# Side-chain replacements in a nanobody against an acyl carrier protein

The target was an acyl carrier protein from Paenibacillus: MSKSIESILRDEVFAELDIEYPEDPDTRLLDLGIDSAGFIKLIVSMESKFNISIPDEDLLFEKFSTAGLILNYLAGKTI

The starting nanobody, numbered sequentially along its chain, was: EVQLLESGGGEVQPGGSLRLSCAASGFTLSSNDMSWYRQAPGKQREWVSVITIYGRALYAESVKGRFTISRDNAKNTLYLQMSSLRAEDTAVYYCAKIDFSGGPGGGSGPDYWGQGTLVTVKP

Structure prediction before any mutation:
Amino acid sequence: MSKSIESILRDEVFAELDIEYPEDPDTRLLDLGIDSAGFIKLIVSMESKFNISIPDEDLLFEKFSTAGLILNYLAGKTI
Amino acid sequence: EVQLLESGGGEVQPGGSLRLSCAASGFTLSSNDMSWYRQAPGKQREWVSVITIYGRALYAESVKGRFTISRDNAKNTLYLQMSSLRAEDTAVYYCAKIDFSGGPGGGSGPDYWGQGTLVTVKP
């Protein structure tokens, strides 16, 4: 079964966070209950599941505030 | 066997438009994330855009708002509509099939490439 950048984010990363993956890519993750601990988990899970290293200058809450922003960041880092 | 054949490149004035095509054979295009890359002379290849198996389009910041990736599943063909072209868009454009079969920690990324099509935006 072919995997997609989006299915990895939904089924592996968001599943680890125990947050429902939003249908609307512009839904703010803060509105889904992510807090500062959840943001750290998000970063760690993204690095692990996509085998990337997110540099300190990119560790800004706003860069990862929606699923759409996260997907676009990951596409640029992994593809 | 997997094949990807790009076409539609050419010369264009700044502000002009072009539509690139990538005909796929040997696999179902809609069952794979599909991407456009470009490589300017003497530069490293850079990611331009991807369309996921779910139809979501994602773009490099440098082309966002100017380029549109799409596909026609009946023709097994990927497209890149380019508009508001600039001199810095001059490059050979490649389509690629993206592979995540080894998982995120495996060899993720392009596994098959086309031959490329040259886009020249006059200075």

Every structure and binding effect described here was computed rather than measured.

## CDR2 and the surface around target E6

The first candidate was Y54→L + Y59→R. In CDR2, Y54 had rested against target E6 and S7 and hydrogen-bonded to R10, while the backbone of Y59 had bonded to target N72. Relative to the starting design, the pair seemed to strongly disfavor complex formation in the model. No reliable binding geometry emerged. Arginine could in principle have kept a backbone bond, so the loss of Y54 was the likelier cause.

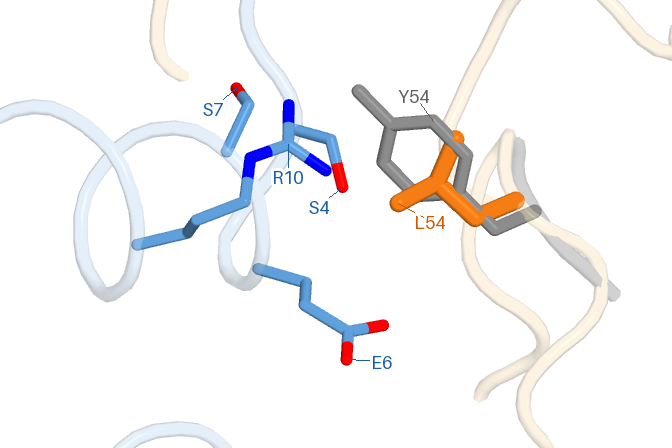
Y54→L is shown near target S4, E6, S7 and R10, with the old side chain gray, the new one orange and target residues blue. In every panel, a dashed line is a polar contact in that particular model; some don't hold up in repeat predictions, and the text doesn't count them.

Next came S35→V + R56→T. S35 in CDR1 had grazed target I79, and R56 in CDR2 had formed a salt bridge with target E6 while lying against P25 and L71. Per the model, binding moved upward, and this candidate became the incumbent, the base for further replacements. T56 kept the contacts with target P25 and L71 and hydrogen-bonded to E6, whereas V35 made no lasting contact. Y54 now bonded to target S7 and leaned on R10. A compact polar residue may have let CDR2 settle better, though an indirect contribution from V35 was also possible.

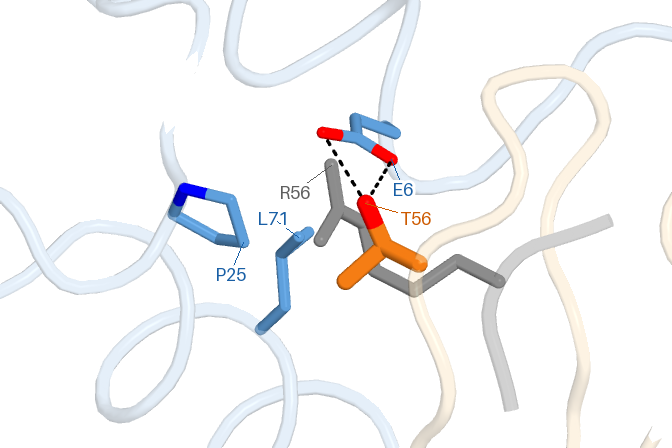
R56→T is shown with target E6, P25 and L71.

Y54→N + S101→D changed that tyrosine and a CDR3 serine that had touched target K3. The prediction flagged a large affinity loss. N54 reached only target E6, and D101 merely brushed target M1 and K3. Asparagine was probably too short to span the surface the ring had covered.

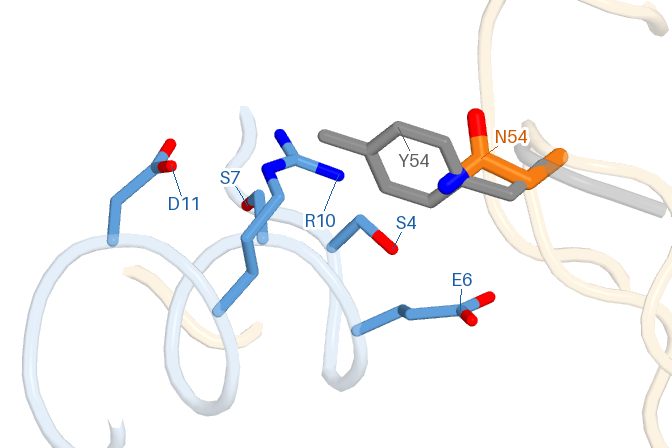
Y54→N is shown with target S4, E6, S7, R10 and D11.

V50→H + Y54→D paired another replacement of the tyrosine with one at a CDR2 valine that had skimmed target I79. The computed binding result was a heavy loss relative to the incumbent. H50 met target I5 and A75, but I98 and F100 came off target I79. D54 formed a salt bridge with target R10 yet sat close to E6, so repulsion between the acids may have offset the attraction.

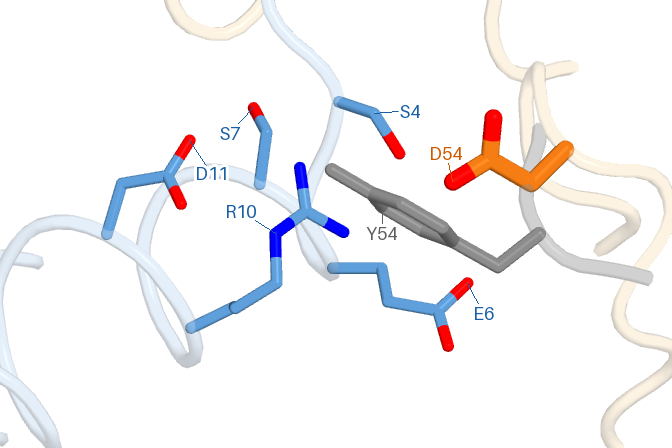
Y54→D is shown among target E6, S7, R10 and D11.

## CDR1, CDR3 and the ends of the target chain

In T56→F + F100→W, the threonine had contacted target E6, P25 and L71. F100 in CDR3 had nestled against target S4, I5 and I79, with a backbone hydrogen bond to K3. Predicted affinity went down. W100 reached further, to target I8 and T78, and F56 lay against target P25, G68 and L71. The added surface apparently did not repay the lost hydrogen bonds, including the one to target E6.

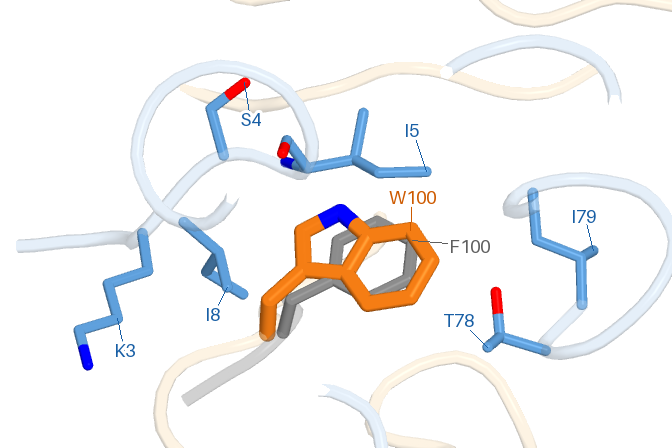
F100→W is shown with target K3, S4, I5, I8, T78 and I79.

F100→Q + P104→S removed the same phenylalanine and a CDR3 proline that had rested on target N51. Introduced into the binder, the pair compromised modelled affinity. Q100 touched only target K3, and S104 found no stable partner. A polar amide was presumably a poor substitute for a ring beside target I5 and I79.

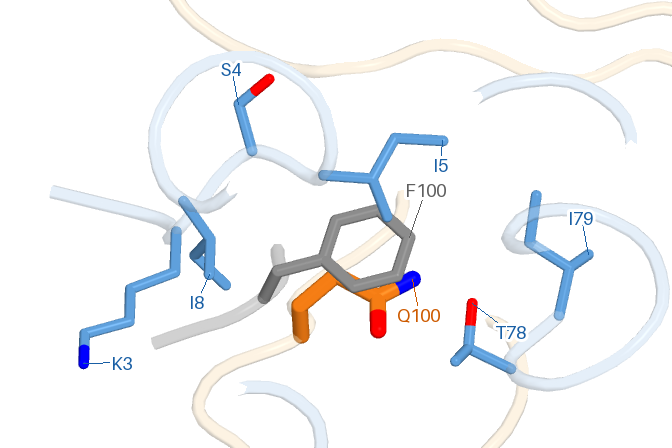
F100→Q is shown near target K3, S4, I5 and I79.

The next candidate was D33→S + I98→V. D33 in CDR1 had hydrogen-bonded to target S4 and the backbone of I5, and I98 in CDR3 had sat against target I79. Relative to the incumbent, the pair was predicted to strongly disfavor complex formation. The nanobody docked differently, with S33 against target V44 and V98 just reaching it. Aspartate suits the exposed backbone NH groups at the start of a helix, so D33 may have been an anchor, although the shortening of I98 could also have mattered.

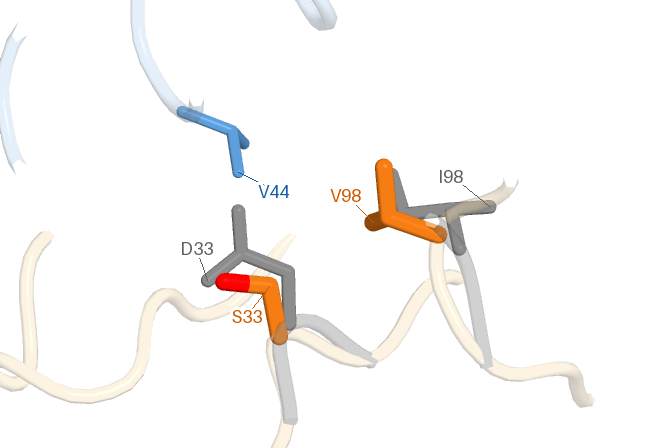
D33→S + I98→V is shown near target V44, with the old binder laid onto the new pose.

In N32→Y + G106→N, the CDR1 asparagine had hydrogen-bonded to target S2, and the CDR3 glycine had grazed target T78. Per the model, binding moved downward. Y32 lay against target S2 without that bond, N106 made no steady contact, and binder D99 lost its hold on target S2 and K3. The bulky ring may have disturbed this polar network.

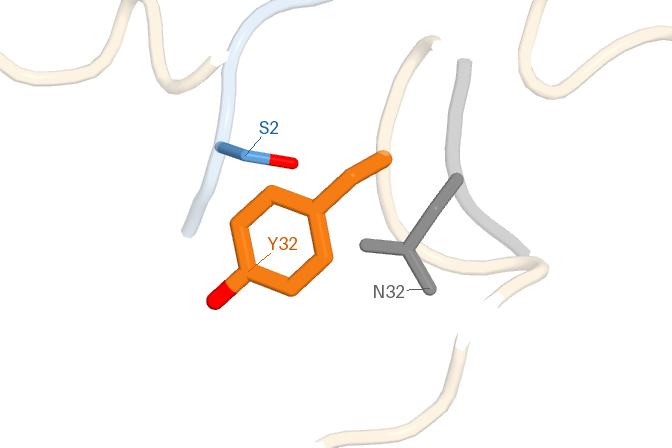
N32→Y is shown beside target S2.

F100→A + S108→N removed the ring that had met target S4, I5 and I79, and changed a CDR3 serine with no regular partner. The calculation flagged an affinity loss. A100 only brushed target K3, and N108 likewise had no regular partner, which pointed to the missing ring as the likely cause.

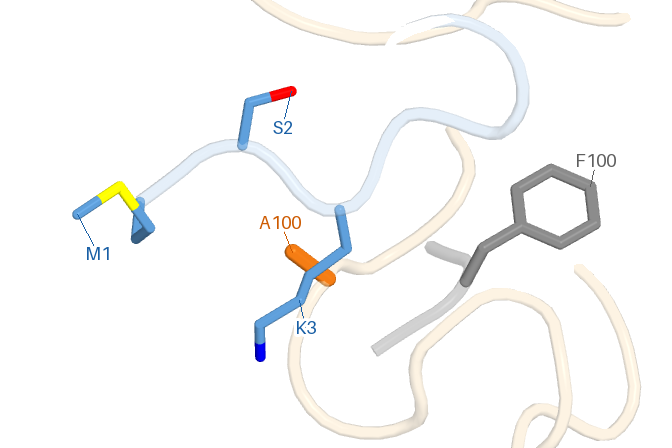
F100→A is shown with target M1, S2 and K3, the old binder laid onto the new pose.

P104→L + G106→R altered the proline on target N51 and the glycine at the edge of target T78. The computed binding result was a gain over the incumbent, and both replacements were carried forward. L104 settled against target T78, while R106 made no persistent contact. New hydrogen bonds joined the backbones of G105 and target T78, and linked S101 to the backbone of target M1, though N32 lost its bond to target S2. Proline and glycine both strongly influence backbone shape, so the benefit plausibly came from a rearranged loop.

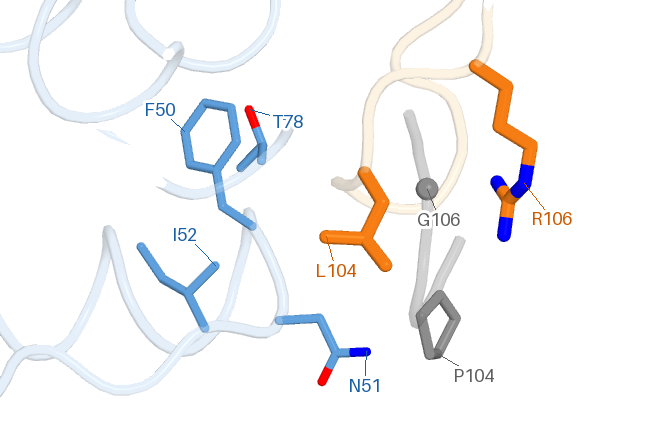
P104→L + G106→R is shown with target F50, N51, I52 and T78, the old binder laid onto the new pose.

## CDR2 along the target's first helix

In Y54→R + A57→T, the tyrosine had covered target E6, S7 and R10, and the CDR2 alanine had lightly touched target N72. Predicted affinity went down sharply, and the model could not place the nanobody with confidence. A positive charge beside target R10 may have compounded the loss of the ring.

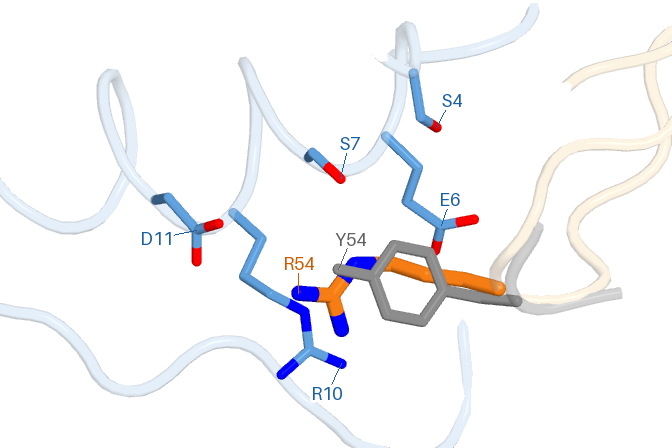
Y54→R is shown near target E6, S7, R10 and D11, with the variant laid onto the earlier design's pose.

Y54→F + L58→V removed the hydroxyl from the tyrosine that had bonded to target S7, and shortened a CDR2 leucine lying on target L71 and N72. Introduced together, these severely compromised expected affinity. No dependable complex was found. An aromatic ring alone may have been insufficient at position 54, but weaker packing at 58 could also have explained the result.

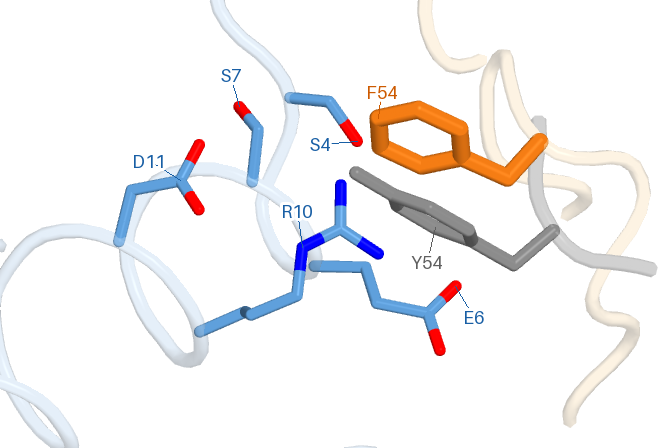
Y54→F is shown with target S4, E6, S7, R10 and D11.

Y54→N + G102→L revisited asparagine at the tyrosine's site and replaced a CDR3 glycine that had skimmed target F50 and N51. Relative to the incumbent, the pair seemed to greatly disfavor the modelled complex. N54 hydrogen-bonded to target E6 but left S7 and R10, and L102 hardly reached target N51. As before, the smaller side chain probably covered too little of the helix.

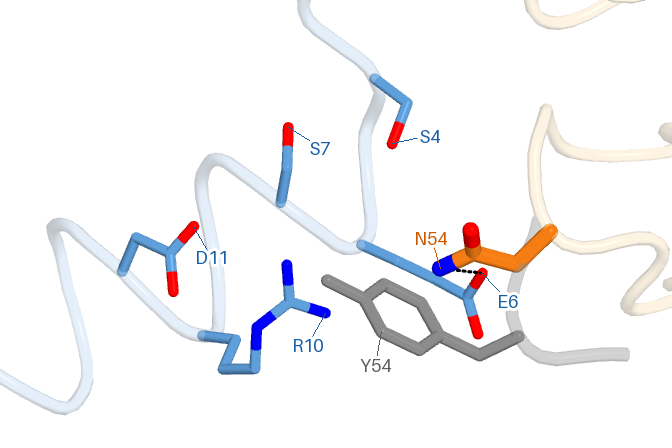
Y54→N is shown beside target E6, S7 and R10.

## CDR3 around target K3 and T78

In F100→A + L104→F, the phenylalanine had contacted target K3, S4, I5, T78 and I79, and the leucine had rested on target T78. Per the model, binding moved far downward. A100 kept only its backbone bond to target K3, while F104 spread across target I5, F50, I52, L74, K77 and T78. T56 and L58 also lost contacts with target L71 and N72, respectively. Even a well-surrounded ring at 104 apparently could not stand in for the one at 100.

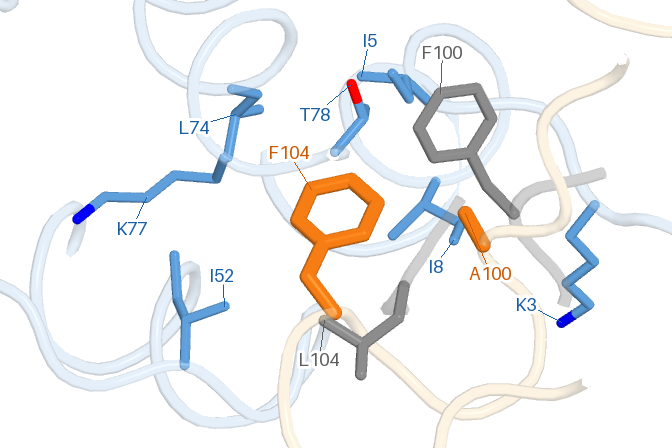
F100→A + L104→F is shown with target K3, I5, I8, I52, L74, K77 and T78.

S101→R + G105→S changed the residues that had hydrogen-bonded to the target backbone at M1 and T78. The prediction flagged a major affinity loss. Both bonds disappeared, R101 only grazed target K3, and L104 came away from target T78. Arginine may have been unwelcome near the target's lysine, or the loop may have needed glycine's flexibility.

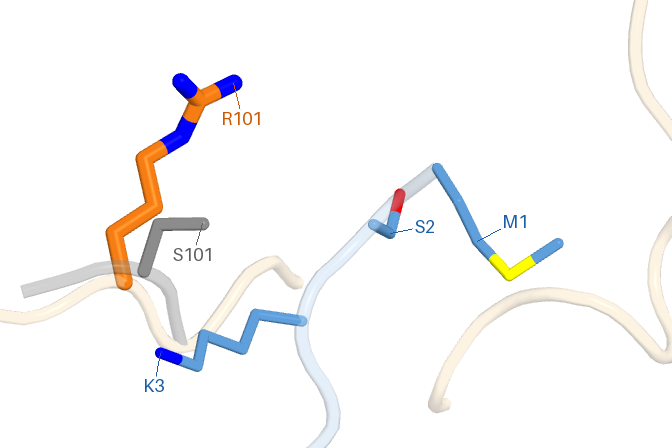
S101→R is shown with target M1, S2 and K3.

## CDR2 and CDR3 across target S4 to R10

Y54→P + G105→R replaced the ring on target E6, S7 and R10 along with the glycine bonded to target T78. Predicted affinity fell steeply. With no credible docking arrangement, there were no contacts to explain the drop, though either replacement could have distorted its loop.

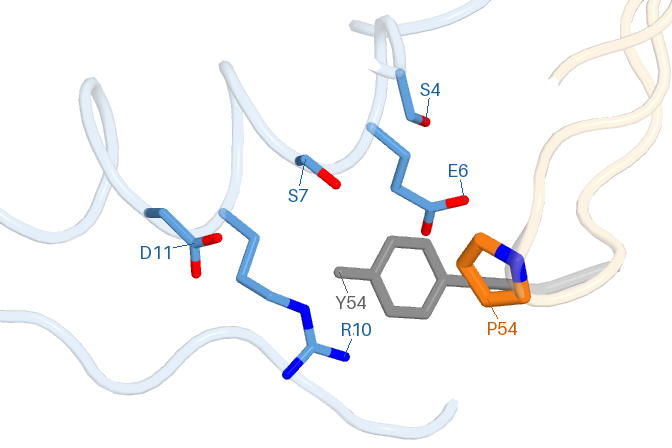
Y54→P is shown near target E6, S7 and R10, with the variant laid onto the earlier design's pose.

Y54→D + F100→P exchanged the aromatic residues that had covered target E6, S7 and R10 on one side and target S4, I5, T78 and I79 on the other. In the binder, the pair badly compromised computed affinity. No convincing complex formed in the model, consistent with the earlier losses whenever either ring had been removed.

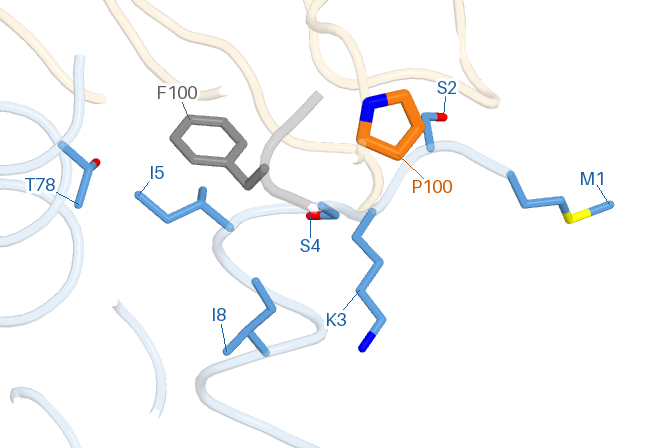
F100→P is shown near target K3, S4, I5, I8 and T78, with the variant laid onto the earlier design's pose.

I53→Q + Y54→R changed a CDR2 isoleucine that had leaned on target S4, together with the neighboring tyrosine on target E6, S7 and R10. Relative to the incumbent, the pair was predicted to disfavor complex formation markedly. The nanobody's placement was again uncertain. Flexible polar side chains probably failed to reproduce the original packing.

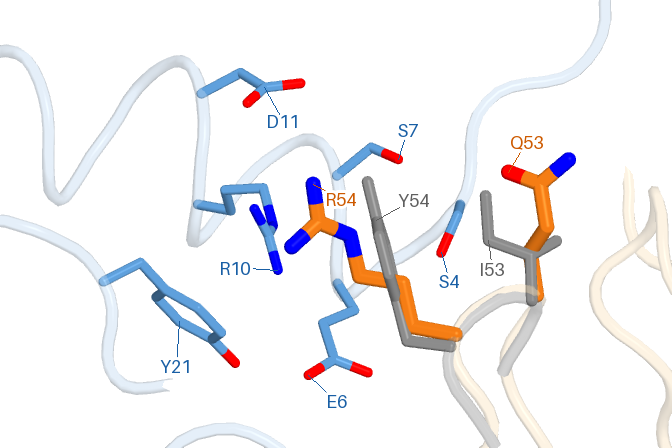
I53→Q + Y54→R is shown near target S4, E6, S7, R10 and Y21, with the variant laid onto the earlier design's pose.

V50→L + T56→R enlarged the valine at the edge of target I79 and restored arginine where threonine had met target E6, P25 and L71. Per the model, binding moved steeply downward. L50 pressed against target I5 and A75, and R56 regained its salt bridge with target E6. The nanobody shifted, however, so that W47 left target I79 and Y54 lost its bond to target S7 and its packing on R10. Extra bulk at 50 may have displaced the interface, since histidine had reached the same target residues in another large loss, but neither replacement was tested alone.

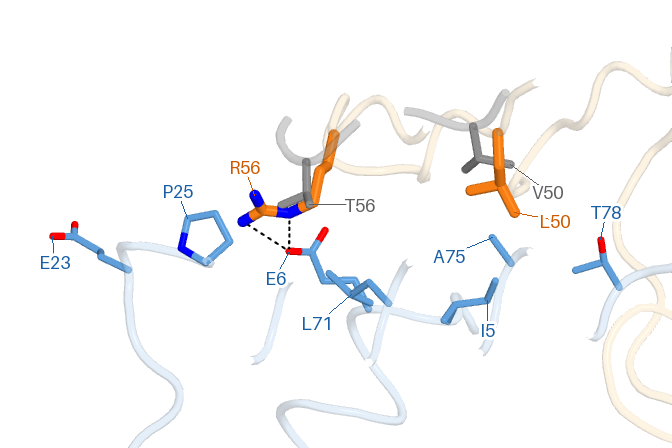
V50→L + T56→R is shown with target I5, E6, P25, L71, A75 and T78.

## The interface as a whole

The best design carried S35→V + R56→T + P104→L + G106→R and was predicted to bind far better than the start, with a confidently modelled interface. Its sequence was: EVQLLESGGGEVQPGGSLRLSCAASGFTLSSNDMVWYRQAPGKQREWVSVITIYGTALYAESVKGRFTISRDNAKNTLYLQMSSLRAEDTAVYYCAKIDFSGGLGRGSGPDYWGQGTLVTVKP

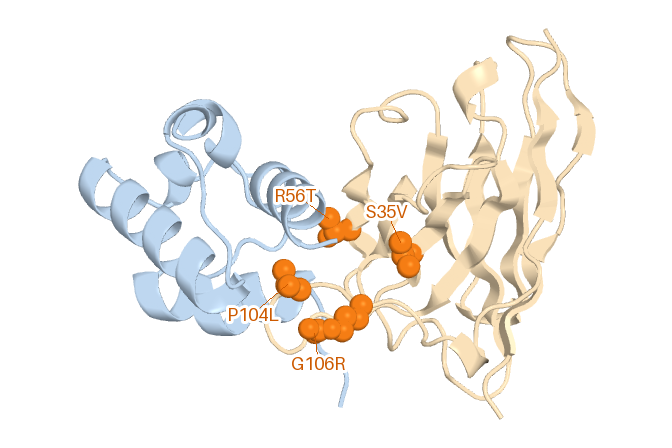
The whole final complex is shown with the target pale blue, the binder pale orange and the side chains that differ from the start as orange spheres.

Because replacements came in pairs, the preferences at single positions remained inferences. The predictions most consistently favored tyrosine at binder position 54, covering target E6, S7 and R10, and phenylalanine at 100, spanning the two ends of the target chain. They also favored aspartate at 33 by the start of the target's first helix, compact polar threonine at 56 beside target E6, and hydrophobic L58 and I98 against target L71 and I79. Framework W47 lay on target A75, G76 and I79 but was never varied. In CDR3, the preferred loop combined L104 and R106 with small S101 and G105, which bonded to the target backbone.

The predictions argued against replacing Y54 or F100, and against extra bulk at binder positions 32, 50 or 56. New salt bridges or broader packing did not rescue candidates that gave up the established contacts.